# Nanobody design against a YwqK family antitoxin

The target is a *Nocardia* YwqK family antitoxin, possibly one domain of it.

Target sequence: MTETARIFSLNGDEMLRVNAEELVEADYDDKYDFYYQGQPFTGEMIETTSDGEMIGVTTYRDGVPDGPEREWYPDGSLRLEGQSKNGDPVGEWREWHPNGQISRQQRFGTGGVSLWQKHWDENGQLIWDTED

Starting nanobody, numbered sequentially along the chain: QVQLVESGGGSVQAGGSLRLSCAASGYLFRYNVIAWFRQAPGKGDERVAVIKVRGGRTNYADSVKGRFTISQDNAKNTVYLQMNSLKPEDTALYYCASGGYGSRDEDDWNWGQGTQVTVSS

A model of the two together, with the target as the first chain:
């Protein structure tokens, strides 16, 4: 019996879920980010605390990010949410401070090109904006 | 859009230490890598250290392993190069660059302008 299990993904698809420590991370200049059992990884890579609580899930297809990505603070509150296609970030990515205030918003276009980003402090004040 | 600014260079005697900083003007994205390069007089560029923004995995040139440490502080959008046990051979212009990982061309990376490190014997 493997230590991984097939479960439904964040978007409802059945996916293999593997703890990140069971994957082989490639060098920064490799074509793929991660391998599993000698092959480019397809499935959900999970990250856990030492107590086994899930703090991150990244969807992979053929060794690169493809699909939803989420991270949580140890208390279970959302820290980061976004999605990717064929290794590139796409659409809107959001991050939050531990207190639940939005901390970052970034939008990506074709080919993962960053279109704009905004950064807020813990009090909700905008402190950086590429459009200023 | 994101600019990289190096600081912390200077002169030090052999055996000394320096800490370089690479400050980004905006948010470093989790799919990026940051690398430190150096150019010594009469030599080409050498990539001395690399860190992945996500996860923090590092890679070092053989010439600096055990002496240099790359690290990051995501709250400050800053990457550091701690240089210990410095040798005259480490004298160079040090600069940082950021790019996406995978087989991306480093010529398309975002480059800083550099900070001089001089190590006297």
């Amino acid at each position: 019996m493997t230590e991984t299990a097939r479960i439904f993904s964040l978007n409802g698809d059945e996916m293999l879920r593997v703890n990140a420590e069971e994957l082989v991370e490639a060098d920064y200049d490799d074509k793929y980010d991660f391998y599993y059992q000698g092959q480019p990884f397809t499935g959900e890579m999970i990250e856990t605390t030492s107590d086994g609580e899930m703090i991150g899930v990244t969807t992979y297809r053929d060794g690169v990010p493809d699909g939803p990505e989420r991270e949580w603070y140890p208390d279970g509150s959302l820290r980061l949410e976004g999605q990717s296609k064929n290794g590139d970030p796409v659409g809107e990515w959001r991050e939050w401070h531990p207190n639940g205030q939005i901390s970052r918003q970034q939008r990506f276009g074709t080919g993962g090109v960053s279109l704009w980003q905004k950064h807020w402090d813990e009090n909700g004040q905008l402190i950086w904006d590429t459009e200023d | 859009q994101v600019q990289l600014v190096e600081s912390g260079g200077g002169s030090v005697q052999a055996g000394g230490s320096l800490r370089l900083s690479c400050a980004a003007s905006g948010y470093l994205f989790r799919y990026n890598v940051i690398a430190w390069f150096r150019q010594a007089p009469g030599k080409g560029d050498e990539r001395v250290a690399v860190i992945k923004v996500r996860g923090g995995r590092t890679n070092y040139a053989d010439s600096v392993k055990g002496r240099f440490t790359i690290s990051q502080d995501n709250a400050k959008n800053t990457v550091y190069l701690q240089m210990n046990s410095l040798k005259p051979e480490d004298t160079a212009l040090y600069y940082c660059a950021s790019g996406g990982y995978g087989s991306r061309d480093e010529d398309d990376w975002n480059w800083g302008q550099g900070t001089q490190v001089t190590v006297s014997s």

All structures and binding outcomes here were computed, not measured.

## Mutant 1

The binder changes were Tyr27 to Asp, Phe29 to Leu, Arg30 to Thr and Trp109 to Phe. On the target, Tyr27 had touched Arg104; Phe29, Pro89, Trp93 and Phe108; Arg30, Glu69, Glu71 and Leu80; and Trp109, Tyr28.

Predicted binding dropped sharply. No reliable pose emerged, perhaps because aromatic packing and salt bridges were removed together.

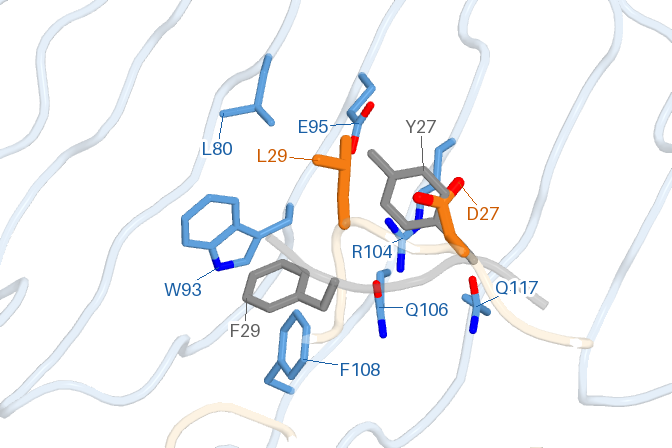
Tyr27 to Asp and Phe29 to Leu, overlaid on the earlier pose near target Trp93 and Arg104, with old side chains gray, new ones orange and target residues blue. Here and below, any dashes link polar atoms that lie close in one sampled model; the text follows the consensus of the predictions, so the two can differ.

## Mutant 2

Phe29, against the target's Pro89–Trp93–Phe108 patch, became Thr, and Tyr101, against target Asp33, became His.

Relative to the starting design, the modelled interaction was much weaker. The binder could not be placed confidently; threonine may have covered that hydrophobic patch poorly.

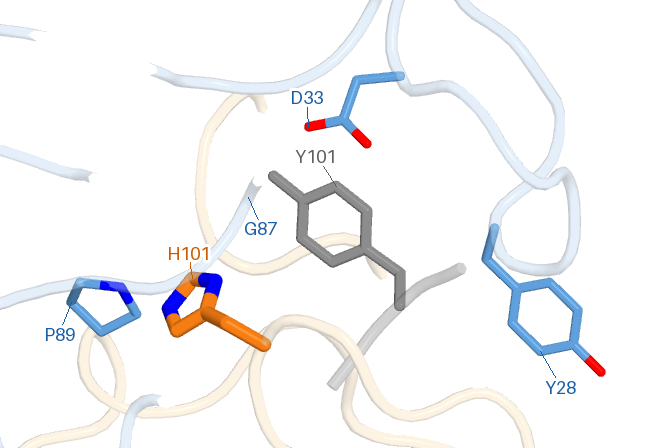
Tyr101 to His, overlaid on the earlier pose near target Asp33.

## Mutant 3

The changes were Ile34 to Met, Arg57 to Lys and Gly102 to Arg. Ile34 had no steady contact, Arg57 paired with target Glu25, and Gly102 hydrogen-bonded to target Tyr28, backbone to backbone.

Predicted affinity exceeded that of the starting design, and this became the current lead. Met34 made no lasting contact, and Lys57 moved its salt bridge to target Asp27. Arg102 paired with target Asp33 and reached Lys31, Val64 and Gly87, plausibly suiting this acidic surface.

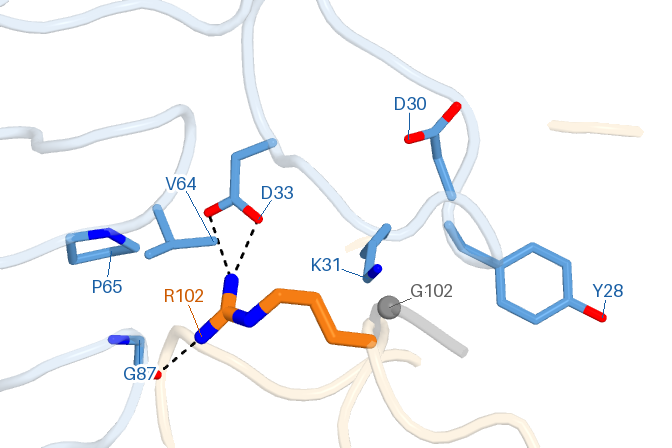
Gly102 to Arg, with target Lys31, Asp33, Val64 and Gly87.

## Mutant 4

Val33, resting on target Tyr28, became Thr, and Gly55, without steady contact, became Phe.

Computed affinity rose, making this the current lead. Thr33 only grazed target Tyr28, but Phe55 lay against target Asp33, Phe34 and Met45, probably burying useful surface. The binder shifted: Leu28 replaced Phe29 on the hydrophobic patch, and Arg102 paired with target Asp88.

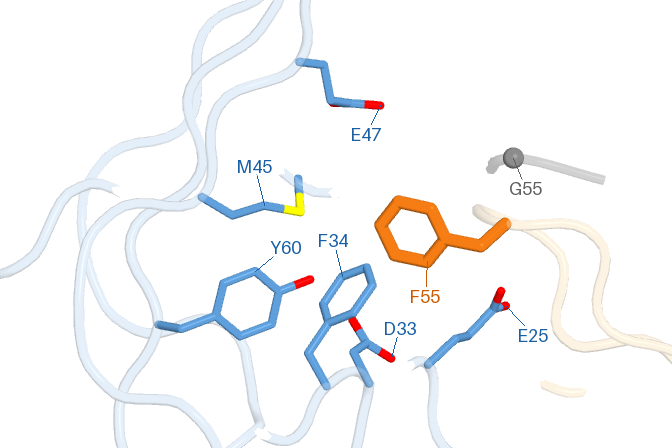
Gly55 to Phe, with target Asp33, Phe34 and Met45.

## Mutant 5

The changes were Gly26 to Ile, Arg30 to Ile, Tyr31 to Leu and Arg102 to His. On the target, Gly26 had bonded to Ser114's backbone, Arg30 to Glu69 and Glu71, and Arg102 to Asp88. Tyr31 had hydrogen-bonded to target Glu69 and Ser84 beside Pro65, Pro89 and Trp93.

The takeaway: predicted binding deteriorated greatly. Ile26 reached target Trp128 and Leu31 kept some packing, but the lost salt bridges and hydrogen bonds likely mattered more.

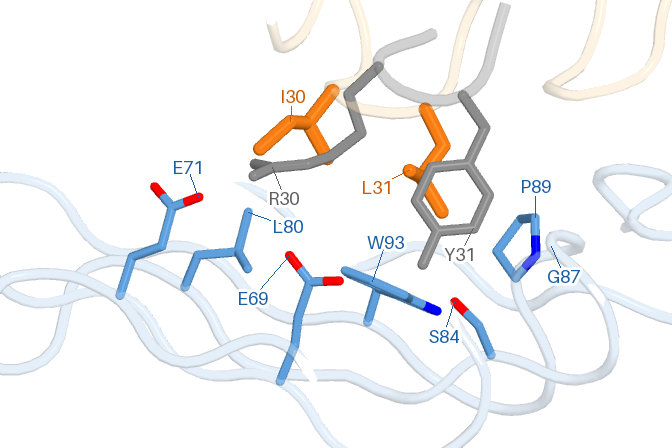
Tyr31 to Leu and Arg30 to Ile, with target Glu69, Glu71 and Trp93.

## Mutant 6

The changes were Leu28 to Gly, Tyr31 to Arg, Arg54 to Lys and Tyr101 to Arg. On the target, Leu28 had covered the hydrophobic patch; Tyr31, the surface around Ser84; Arg54, Thr58 and glutamates 47, 69 and 71; and Tyr101, Asp33, Val64, Pro65 and Gly87.

This mutant was predicted to be far less able to bind. All three new basic residues formed salt bridges, but Gly28 lost the patch, one possible cause.

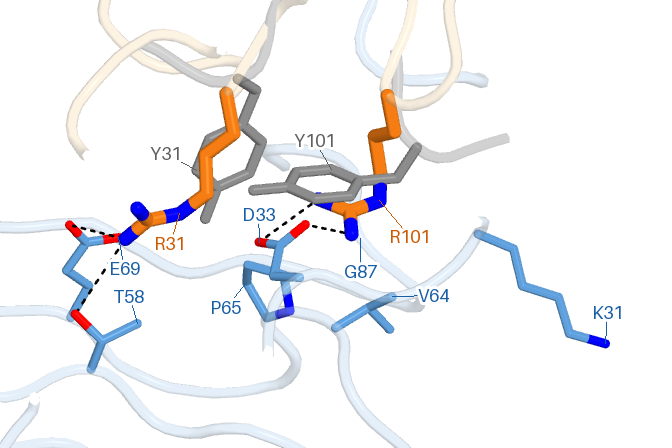
Tyr31 to Arg and Tyr101 to Arg, with target Asp33 and Glu69.

## Mutant 7

Tyr31, bonded to target Glu69 and Ser84, became Arg, and Val50, against target Tyr28, became Ala.

Modelled binding dropped steeply. Arg31 retained both partners and Ala50 still touched target Tyr28, although the binder shifted. These contacts did not readily explain the loss.

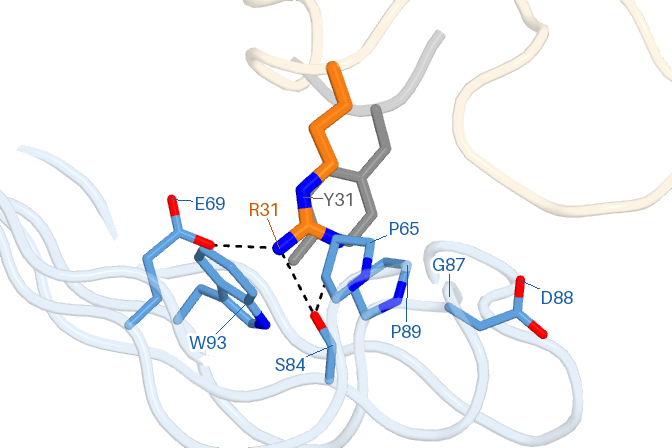
Tyr31 to Arg, with target Glu69, Ser84 and Trp93.

## Mutant 8

The changes were Tyr31 to Val, Phe55 to Ile, Lys57 to Asp and Tyr101 to Arg. The three rings had packed around target Pro65 and Asp33, and Lys57 against target Glu25 and Tyr28.

Relative to the current lead, the predicted interaction was much weaker, with no dependable pose. Three rings were gone, and Asp57 may have been repelled by target Glu25.

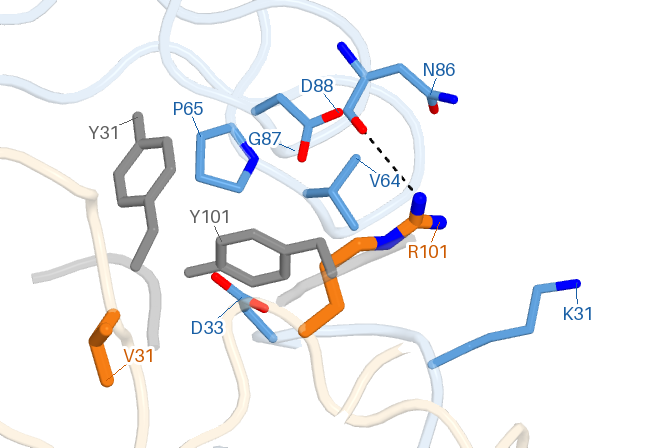
Tyr101 to Arg and Tyr31 to Val, with target Asp33, Val64 and Pro65.

## Mutant 9

The changes were Thr33 to Val, Met34 to Ile, Val53 to Ile and Arg102 to Tyr. Thr33 had grazed target Tyr28, Arg102 had paired with target Asp88, and the others lacked steady contacts.

Expected affinity trailed far behind the current lead's. Val33 packed against target Tyr28, and Tyr102 hydrogen-bonded to target Asp33, perhaps a poor exchange for a salt bridge.

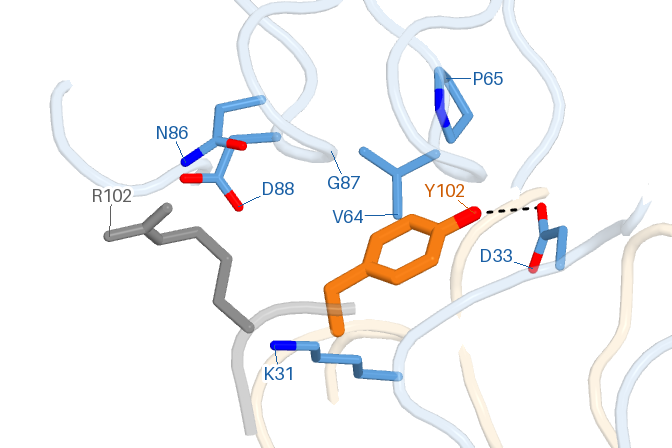
Arg102 to Tyr, with target Asp33, Val64 and Asp88.

## Mutant 10

Tyr31, spanning target Pro65 to Trp93, became Arg, and Ser103, without steady contact, became Thr.

Computed affinity fell greatly. Arg31 held only target Glu69, and Thr103 brushed target Tyr28. In this setting, arginine apparently did not make up for the ring's packing.

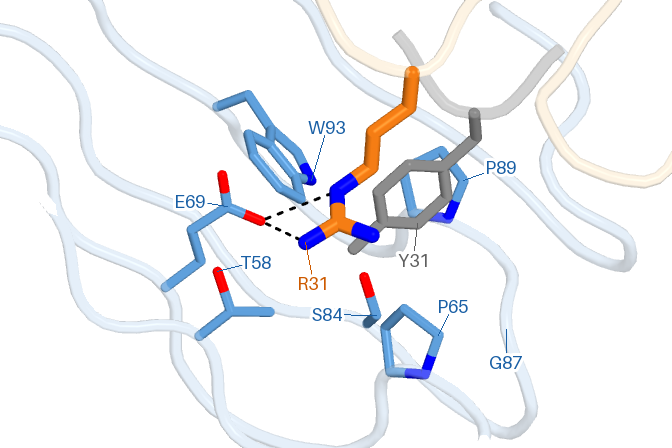
Tyr31 to Arg, with target Pro65, Glu69 and Trp93.

## Mutant 11

Lys52 and Tyr101 both became Arg. Lys52 had touched target Tyr28 and bonded to the backbones of Asp27, Asp30 and Tyr32; Tyr101 had hydrogen-bonded to target Asp33.

Here, predicted binding deteriorated. Both arginines paired with target Asp33, possibly competing for it, and position 52 lost its three earlier backbone bonds while gaining one to target Tyr28.

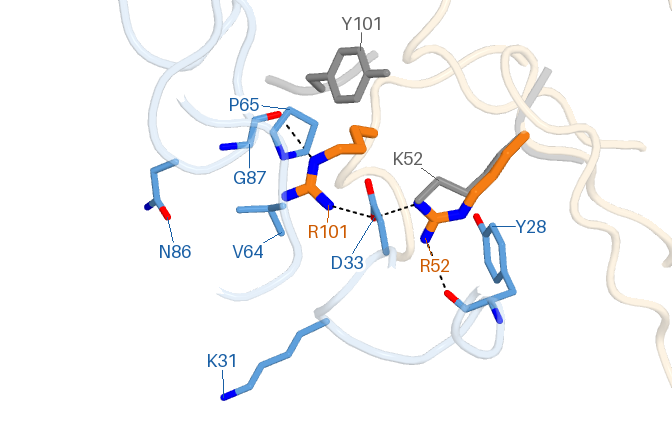
Tyr101 to Arg and Lys52 to Arg near target Tyr28 and Asp33, with the old binder overlaid on the new pose.

## Mutant 12

Tyr31 to Arg, Val50 to Ala and Ser103 to Thr were combined. Tyr31 had bonded to target Glu69 and Ser84, Val50 had touched target Tyr28, and Ser103 had no steady partner.

The binder was predicted to be much less able to bind. Arg31 kept both polar partners but lost target Pro89 and Trp93, and neither companion change added a contact to compensate.

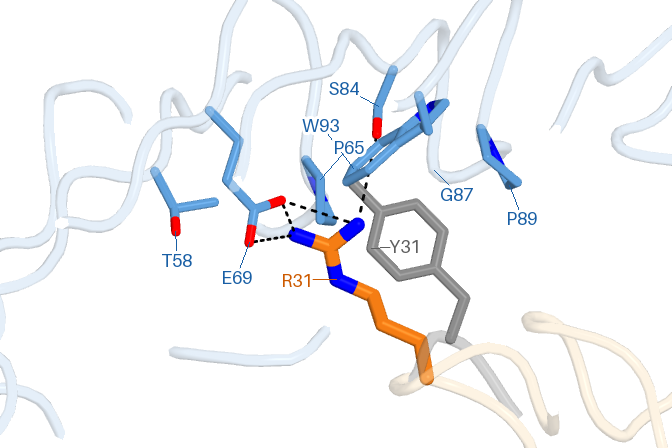
Tyr31 to Arg, with target Pro65, Glu69 and Ser84.

## Mutant 13

The changes were Tyr27 to His, Leu28 to Val and Tyr101 to Phe. On the target, Tyr27 had bonded to Gly87, Asp88 and Gln106, Leu28 had covered the hydrophobic patch, and Tyr101 had bonded to Asp33.

Predicted binding dropped sharply. His27 moved to target Arg104, Phe29 took the patch from position 28, and Phe101 merely packed against target Asp33. Lost hydrogen bonds may have contributed.

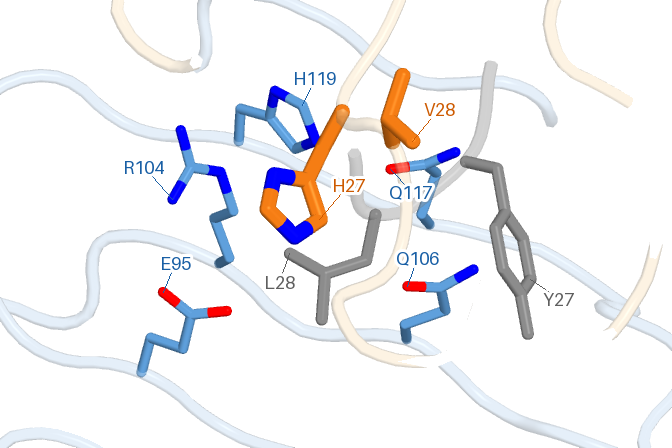
Tyr27 to His and Leu28 to Val near target Arg104 and Gln106, with the old binder overlaid on the new pose.

## Mutant 14

Phe55 and Arg102 both reverted to Gly, and Trp109 became Tyr. Phe55 had touched target Asp33, Phe34 and Met45, and Arg102 target Asp88; Trp109 no longer had a steady contact.

The modelled interaction was far weaker than the current lead's. Gly55 and Tyr109 held nothing, and Gly102 only skimmed target Tyr28, suggesting that one or both side chains lost to glycine mattered.

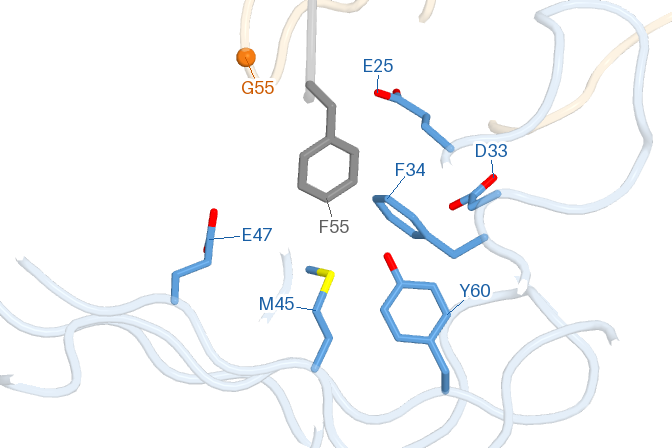
Phe55 to Gly, with target Asp33, Phe34 and Met45.

## Mutant 15

The changes were Gly26 to Glu, Tyr31 to Arg, Thr33 to Val and Val53 to Thr. On the target, Gly26 had bonded to Ser114, Tyr31 to Glu69 and Ser84, and Thr33 had grazed Tyr28; Val53 lacked steady contact.

Predicted affinity exceeded the current lead's, and all four changes were kept. Glu26 packed against target Trp128, Arg31 held target Pro65, Glu69 and Ser84, and Val33 rested on target Tyr28. Thr53 made no lasting contact, while Phe29 returned to the hydrophobic patch. Arg31 and Val33 had each appeared in losing mutants, so context probably mattered, and no single change could be credited.

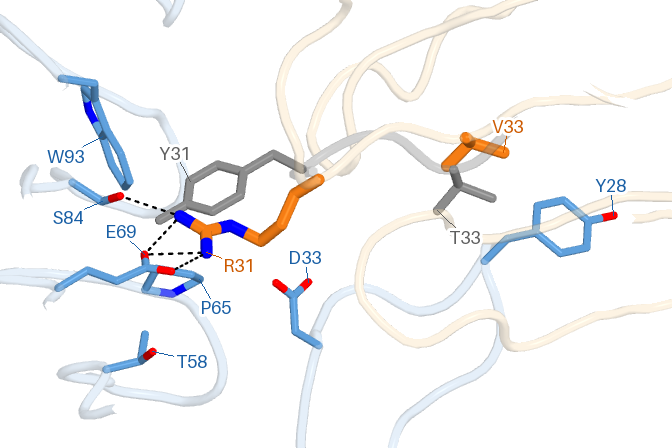
Tyr31 to Arg and Thr33 to Val, with target Tyr28, Glu69 and Ser84.

## What the target wants

Mutant 15 was the best design, predicted to bind far better than the start.

Final sequence: QVQLVESGGGSVQAGGSLRLSCAASEYLFRRNVMAWFRQAPGKGDERVAVIKTRFGKTNYADSVKGRFTISQDNAKNTVYLQMNSLKPEDTALYYCASGGYRSRDEDDWNWGQGTQVTVSS

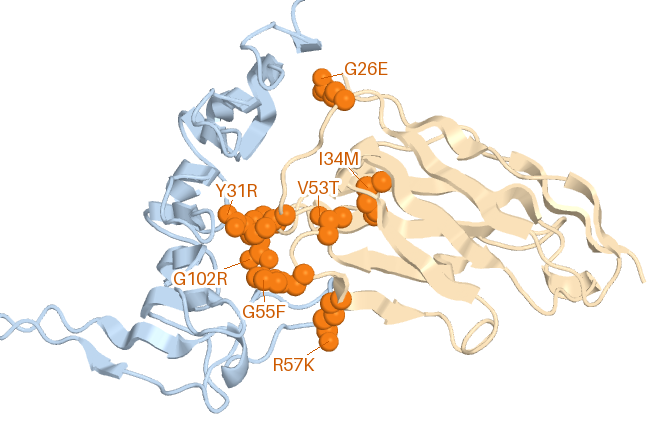
The final complex, with the target pale blue, the binder pale orange and side chains differing from the start as orange spheres.

The predictions favored basic binder residues facing the target's acids: Arg30 and Arg54 at the Glu47–Glu69–Glu71 cluster, Lys52 and Lys57 at Glu25 and Asp27, and Arg102 at Asp33. They also favored hydrophobic cover, with Phe29 or Leu28 on target Pro89, Trp93 and Phe108, and Phe55 on target Phe34 and Met45. Binder Tyr27 and Tyr101 were retained, and Val33, Arg47 and Val50 surrounded target Tyr28. Position 31 suited a side chain bonding to target Glu69 and Ser84: tyrosine, or arginine in one combination only.

The predictions disfavored mutants that shrank residues 27–29, removed the charge at 30 or 102, or replaced Phe55 or Tyr101. Extra positive charge alone was no guarantee of better predicted binding. Because changes always came in groups, these preferences remained inferences.